Substitutions in a minibinder against an abasic site processing protein

The target is the abasic site processing protein from Christensenella.

Target sequence: MCEQFSQNGATPEIRSILSEANSKYNGFQMDAGDKNPNDISPVLTISSNNNIEAKPMAWGIPEIENRKYIYQVESDMALHERSLRRCLLRYPVAVPVTGFYEWKKEPLRKKWHKTYFHDSADAIFYLAGFCRHSDENGEPVDHYTLLRSRPNKYLMLYHIRMPLLLKKEEVRDWLNGTNISYYLNRQPFRLKAEPVGTSRRARIPKT

Starting minibinder: GEEYRRIDRRARELLEEFREARANPENRRERLDATVHRLETLAFFAALAGINSPALDEVLDVIDAYEAQ

A model of the two together, with the target as the first chain:
Amino acid sequence: MCEQFSQNGATPEIRSILSEANSKYNGFQMDAGDKNPNDISPVLTISSNNNIEAKPMAWGIPEIENRKYIYQVESDMALHERSLRRCLLRYPVAVPVTGFYEWKKEPLRKKWHKTYFHDSADAIFYLAGFCRHSDENGEPVDHYTLLRSRPNKYLMLYHIRMPLLLKKEEVRDWLNGTNISYYLNRQPFRLKAEPVGTSRRARIPKT
Amino acid sequence: GEEYRRIDRRARELLEEFREARANPENRRERLDATVHRLETLAFFAALAGINSPALDEVLDVIDAYEAQ
Repeated sequence: MCEQFSQNGATPEIRSILSEANSKYNGFQMDAGDKNPNDISPVLTISSNNNIEAKPMAWGIPEIENRKYIYQVESDMALHERSLRRCLLRYPVAVPVTGFYEWKKEPLRKKWHKTYFHDSADAIFYLAGFCRHSDENGEPVDHYTLLRSRPNKYLMLYHIRMPLLLKKEEVRDWLNGTNISYYLNRQPFRLKAEPVGTSRRARIPKT
Repeated sequence: GEEYRRIDRRARELLEEFREARANPENRRERLDATVHRLETLAFFAALAGINSPALDEVLDVIDAYEAQ
């Protein structure tokens, strides 16, 4: 499961997105860097004027009674469950990232290696998801969850769980709710994978 | 189980609340919007829990009909 993504402040596009969002939503001084569950980050949406804008959103849609948070939803579930598909079609989001972290299982050892995935071609790419408006109790920000791509044979072999990826030129199409089935069913584009000097035993808790 | 029963009961309660709001012209739009939001929230979490019931089917139909107006 994707537990962390990066919005690296050395990247000019990330600095621009943060500057714009912080200026417009000055009650949120969002920082660049690694982002964890529950963090508030700039997230792209499309306005009623058909303009793409970044607004602060919290990672994780809260469940009402158990205080659990939904950080990711399987693309197949989002496509086929009526209430999830409806939410996705009305409130799509795209999260600008420089990369993300995921755990890769070593096939012959009982260890998991934290792995950083990034695009060698472009400085940023986007994680696809959807949000829910804050409920009637007046919460200050909307909450979002990320979509998980369908696995291919390579990803299944190494237990890699990829988020749904978008290129810059696909963001407007996605945010307008166009071709949702295409994006939800396709394989992730190739990313460069670099080990991070951290490992865990094979009993890593799953969510 | 118990979660199924609780969610199913809540669905029926919200459907009744929706019908009552629809029958009362005072602040109708605001009350219907609020109730539909609660219906959507319930349906969302029921789907994640893998829970289905006839009341939840009606919840989804009510939401779709309300948005089609």

Every structure and binding outcome here is computed, and none has been measured.

The first round changes the binder's Glu40 to Arg, a step backward from the starting design in predicted binding. Glu40, on helix 2, lies against target Arg86 and forms a salt bridge with it. The variant cannot be placed reliably on the target, but reversing the charge probably turns attraction into repulsion.

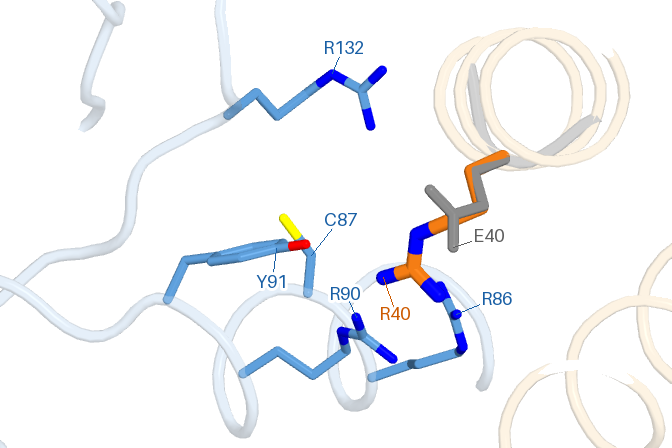
Glu40 to Arg, laid onto the earlier design's pose, with the old side chain gray, the new one orange, and target Arg86, Cys87, Arg90, Tyr91 and Arg132 blue. The close-ups each come from a single predicted structure, whose polar contacts are dashed; the text goes by what most predictions agree on, which may be fewer bonds.

The second round tries Asp64 to Arg on helix 3, and modelled binding drops. Asp64 pairs with target Arg82, so like charges may again be at fault, although the variant's position is uncertain. The starting design stays.

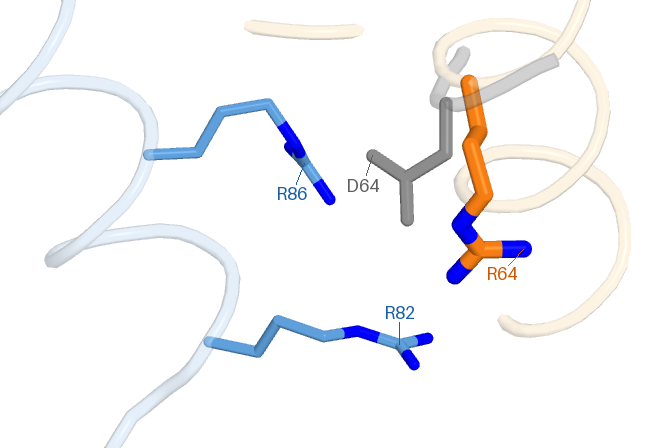
Asp64 to Arg, with target Arg82 and Arg86.

If Leu60 on helix 3 is changed to Asn, the binder is predicted to bind far more strongly. Leucine rests against target Arg82 and Ser83. Asparagine leaves Ser83, keeps the packing and backbone hydrogen bond with Arg82, and adds a hydrogen bond to target Arg86. Its amide seems to suit this polar patch, even though the binder loses other contacts, including Glu40's salt bridge to Arg86. Asn60 is carried forward.

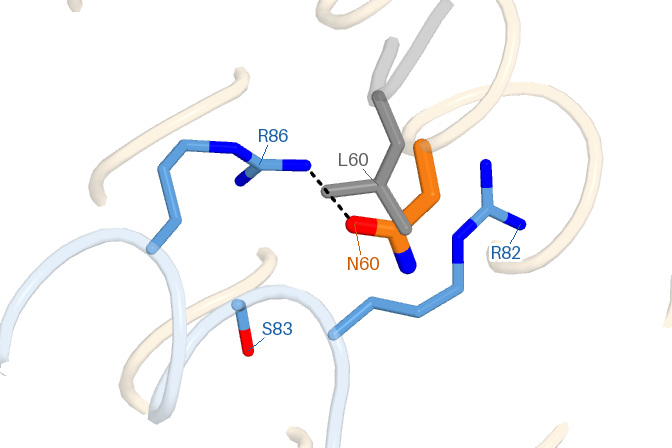
Leu60 to Asn, with target Arg82, Ser83 and Arg86.

Changing Ile63 to Pro gives a variant predicted to associate less readily than the best design so far. Both residues touch target Arg86, but binder Phe44 loses target Cys87 and binder Ala47 loses target Leu84. Proline lacks a backbone amide hydrogen and may distort helix 3.

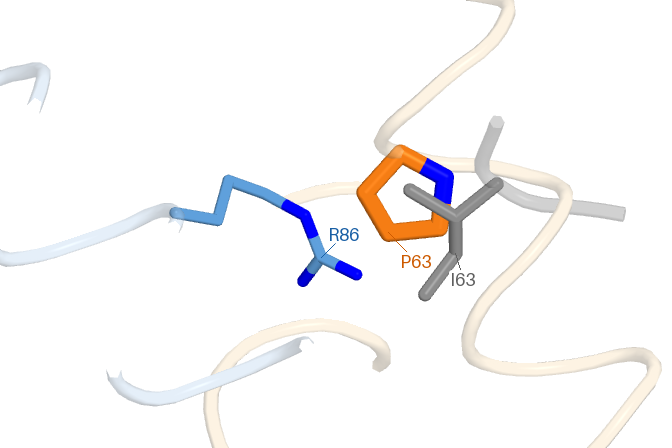
Ile63 to Pro, with target Arg86.

Given Leu48 to Gln on helix 2, the variant is expected to fall far short of the best design so far. Leucine sits against target Ile70 and Leu84, whereas glutamine keeps only Ile70. The binder shifts, and its Phe44 parts from target Cys87 and Arg132. A polar amide is probably a poor match for this hydrophobic surface.

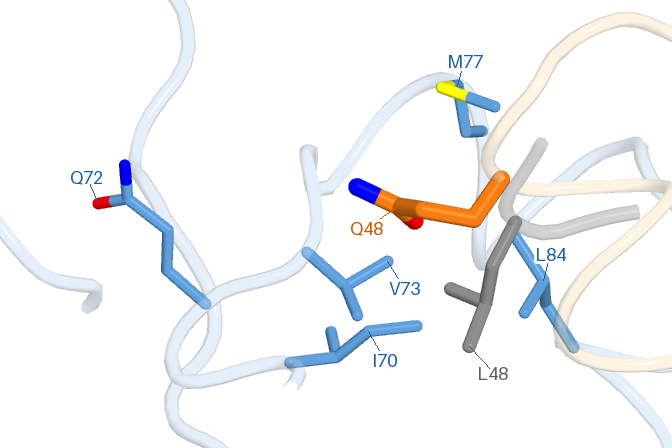
Leu48 to Gln, with target Ile70, Gln72, Val73, Met77 and Leu84.

Adding Ala23 to Arg should leave predicted binding about the same. Neither side chain at this helix 1 position makes lasting contact with the target, so the charge apparently has no partner. Ala23 stays.

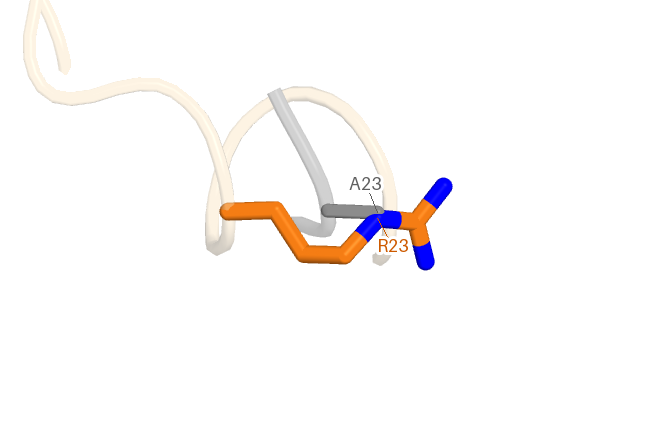
Ala23 to Arg, with no target residue near enough to draw.

Phe44 to Asp, on helix 2, is a large step backward in computed binding. The ring nestles among target Ile61, Leu84, Cys87, Phe130 and Arg132, while the aspartate variant has no dependable placement. A short, charged side chain presumably cannot fill this largely hydrophobic pocket and is costly to remove from water.

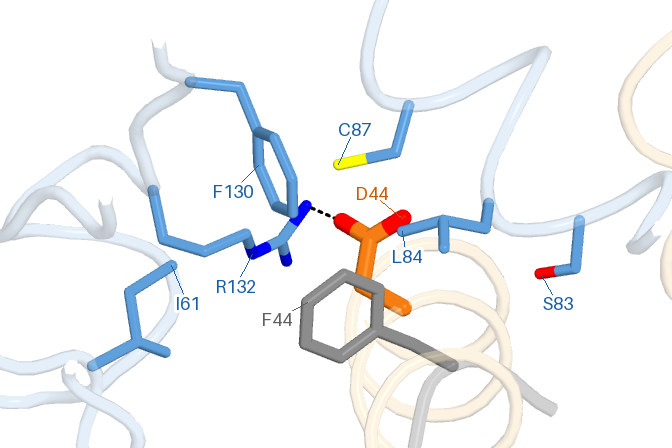
Phe44 to Asp, with target Ile61, Ser83, Leu84, Cys87, Phe130 and Arg132.

The next round tries Asn52 to Arg in a binder loop, and modelled binding rises. Asparagine only grazes target Glu81, whereas arginine forms a salt bridge with it, likely helped by both its reach and its positive charge. Arg52 joins Asn60 in the best design so far.

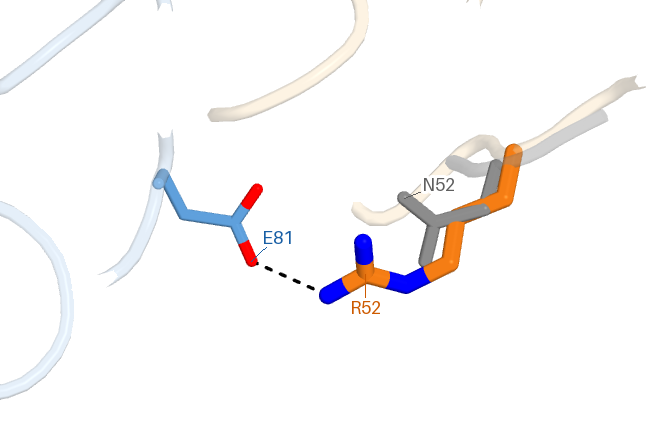
Asn52 to Arg, with target Glu81.

If Ile63 is changed to Asp, the binder is predicted to bind less strongly. Aspartate keeps the contact with target Arg86 and even adds a salt bridge, so contacts alone do not explain the loss. Aspartate and proline both favor helices less than isoleucine does, which could account for both results here.

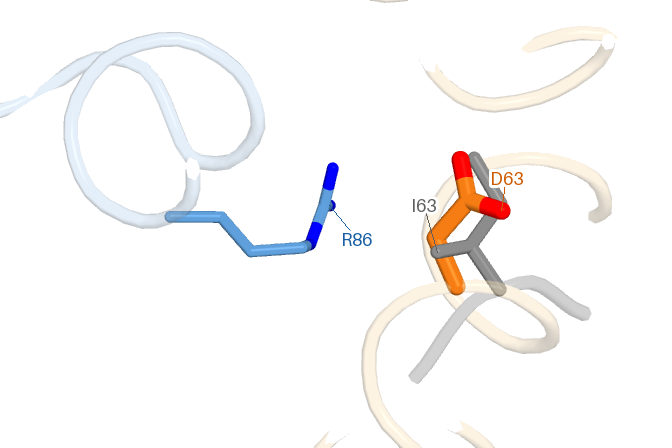
Ile63 to Asp, with target Arg86.

Changing Ala43 to Leu on helix 2 gives a variant modelled to associate less readily. The backbone hydrogen bond to target Ser83 persists, and leucine now presses against that residue. Binder His37 and Phe45 also gain contacts with target Asp135 and Ile70, respectively. Crowding near Ser83 may outweigh these additions.

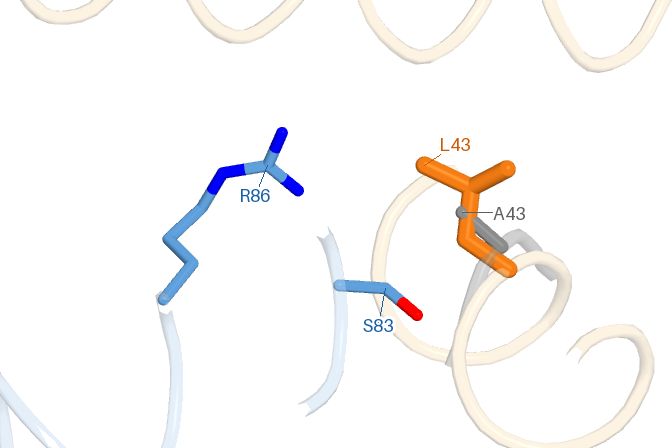
Ala43 to Leu, with target Ser83 and Arg86.

Given Ala43 to Gln, the variant is expected to bind far more weakly than the best design so far. Glutamine likewise keeps the backbone hydrogen bond and leans on target Ser83, but binder Arg52 loses its salt bridge to target Glu81. A long side chain here may disturb the neighboring interface.

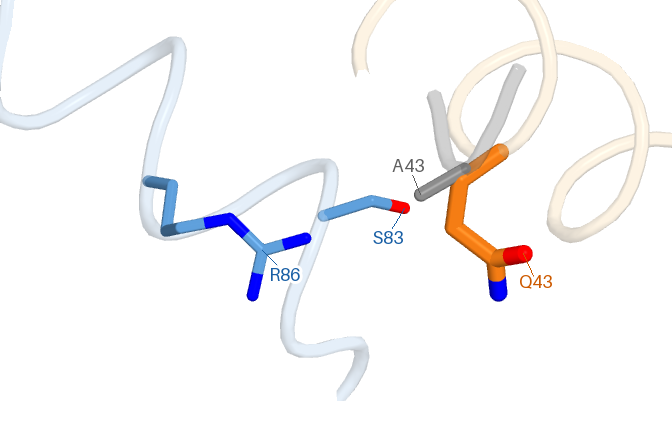
Ala43 to Gln, with target Ser83 and Arg86.

Adding Asn60 to His should make predicted binding much weaker. Histidine lies against target Arg82 and Ser83, as leucine did, and lacks asparagine's hydrogen bonds to target Arg82 and Arg86. Polarity alone seems insufficient without a matching shape.

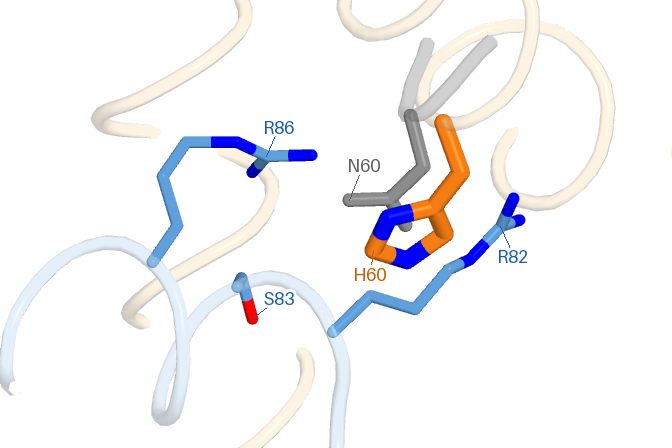
Asn60 to His, with target Arg82, Ser83 and Arg86.

In computed binding, Ala43 to Val is neither a gain nor a loss. Valine retains the backbone hydrogen bond and touches target Ser83, as leucine and glutamine do. Being shorter, it may fit where they do not. Ala43 is kept.

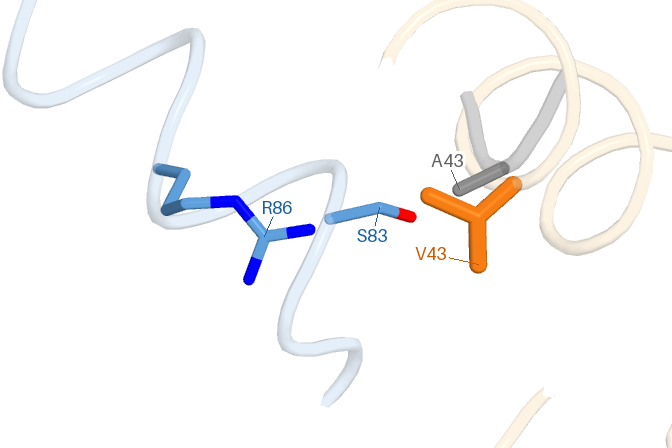
Ala43 to Val, with target Ser83 and Arg86.

The following round tries Asn60 to Ser, and modelled binding drops sharply. Serine only brushes target Arg82 and Arg86, and the hydrogen bonds disappear. It is probably too short, leaving asparagine as the only residue tried here with both suitable reach and bonding geometry.

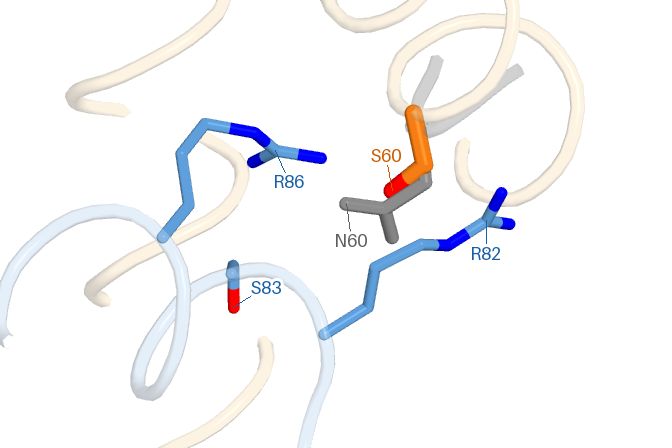
Asn60 to Ser, with target Arg82, Ser83 and Arg86.

If Asp64 is changed to Tyr, the binder is predicted to bind far less strongly. In the best design so far, Asp64 forms salt bridges with target Arg82 and Arg86, while tyrosine merely rests on Arg82. Binder Glu67 picks up a bridge to Arg86, but binder Phe44 loses target Cys87 and Arg132. Together with the arginine result, this suggests that position 64 needs its negative charge.

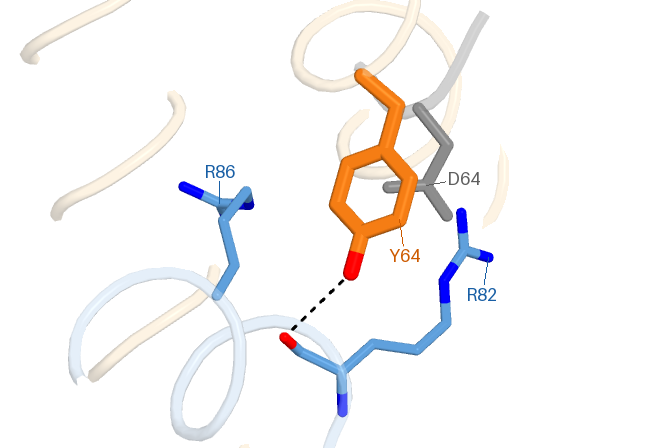
Asp64 to Tyr, with target Arg82 and Arg86.

Changing Glu67 to Leu on helix 3 gives a variant predicted to associate more readily. A salt bridge to target Arg90 gives way to packing against target Arg86 and Arg90, whose hydrocarbon stems can accommodate a nonpolar neighbor. Binder His37, Phe45 and Leu48 gain contacts with target Asp135, Ile70 and Met77, respectively, although binder Phe44 loses target Cys87. The added packing may be worth more than the lost ion pair. Leu67 is carried forward.

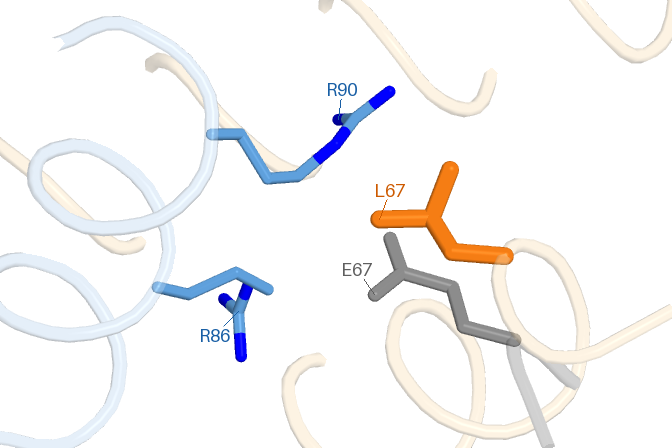
Glu67 to Leu, with target Arg86 and Arg90.

Given Ile7 to Phe on helix 1, the variant is expected to roughly equal the best design so far. Isoleucine has no persistent target contact, and phenylalanine only skims target Glu63. Binder Arg6 gains a salt bridge to target Glu65 while binder Leu48 loses target Met77, changes that may offset each other. Ile7 stays.

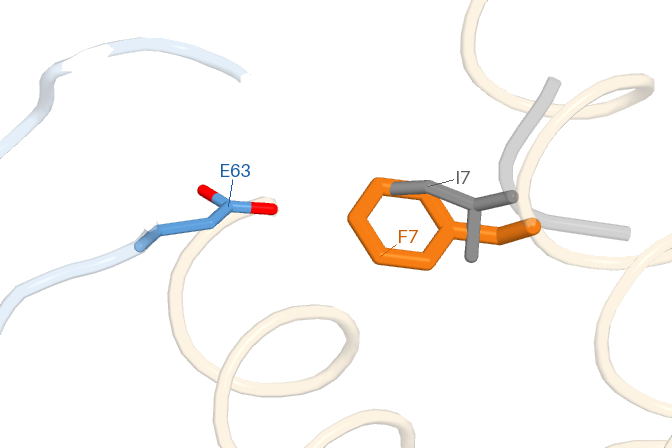
Ile7 to Phe, with target Glu63.

Adding Ala47 to Leu on helix 2 should make predicted binding much weaker. Alanine touches target Glu81, and leucine also reaches target Met77 and Leu84. However, binder Ala43 loses its backbone hydrogen bond to target Ser83, and binder Leu48 loses Leu84. The larger side chain appears to gain its contacts by displacing its neighbors.

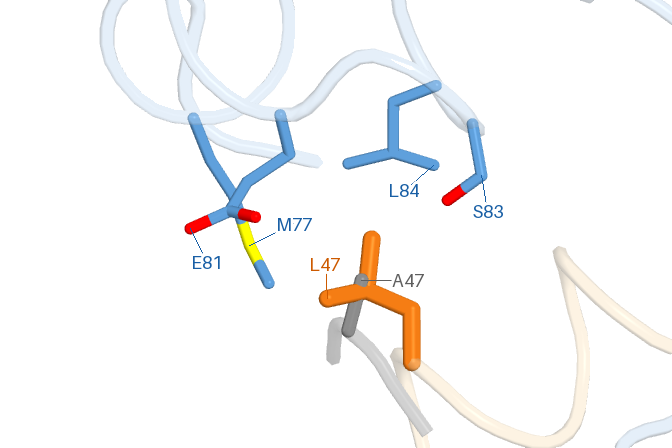
Ala47 to Leu, with target Met77, Glu81, Ser83 and Leu84.

The best design overall combines Leu60 to Asn, Asn52 to Arg and Glu67 to Leu. It is predicted to bind far better than the start, and its interface is modelled with confidence.

Final sequence: GEEYRRIDRRARELLEEFREARANPENRRERLDATVHRLETLAFFAALAGIRSPALDEVNDVIDAYLAQ

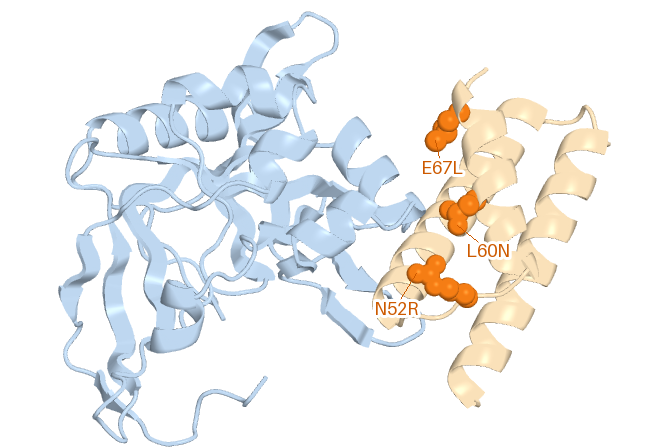
The whole final complex, with the target pale blue, the binder pale orange and the side chains that differ from the start as orange spheres.

Against this target, the predictions favor a hydrophobic center on the binder's helix 2. Phe44 supplies an aromatic ring for target Ile61, Leu84, Phe130 and Arg132, while Leu48 covers target Ile70, Val73, Met77 and Leu84. Binder His37, Thr41 and Phe45 extend this surface, though no round tests them. Nearby side chains do best small, with alanine or valine at binder position 43 and alanine at 47.

Around that center, the predictions favor complementing target Arg82, Arg86 and Arg90 with acidic residues at binder positions 40 and 64, a hydrogen-bonding asparagine at 60, and nonpolar side chains at 63 and 67. The binder's untested Asp61 also pairs with Arg82, and an arginine at binder position 52 reaches target Glu81. The predictions disfavor positive charge at binder positions 40 and 64, polar replacements at 44 and 48, long side chains at 43 and 47, and poor helix formers at 63, even when the substitution adds a contact.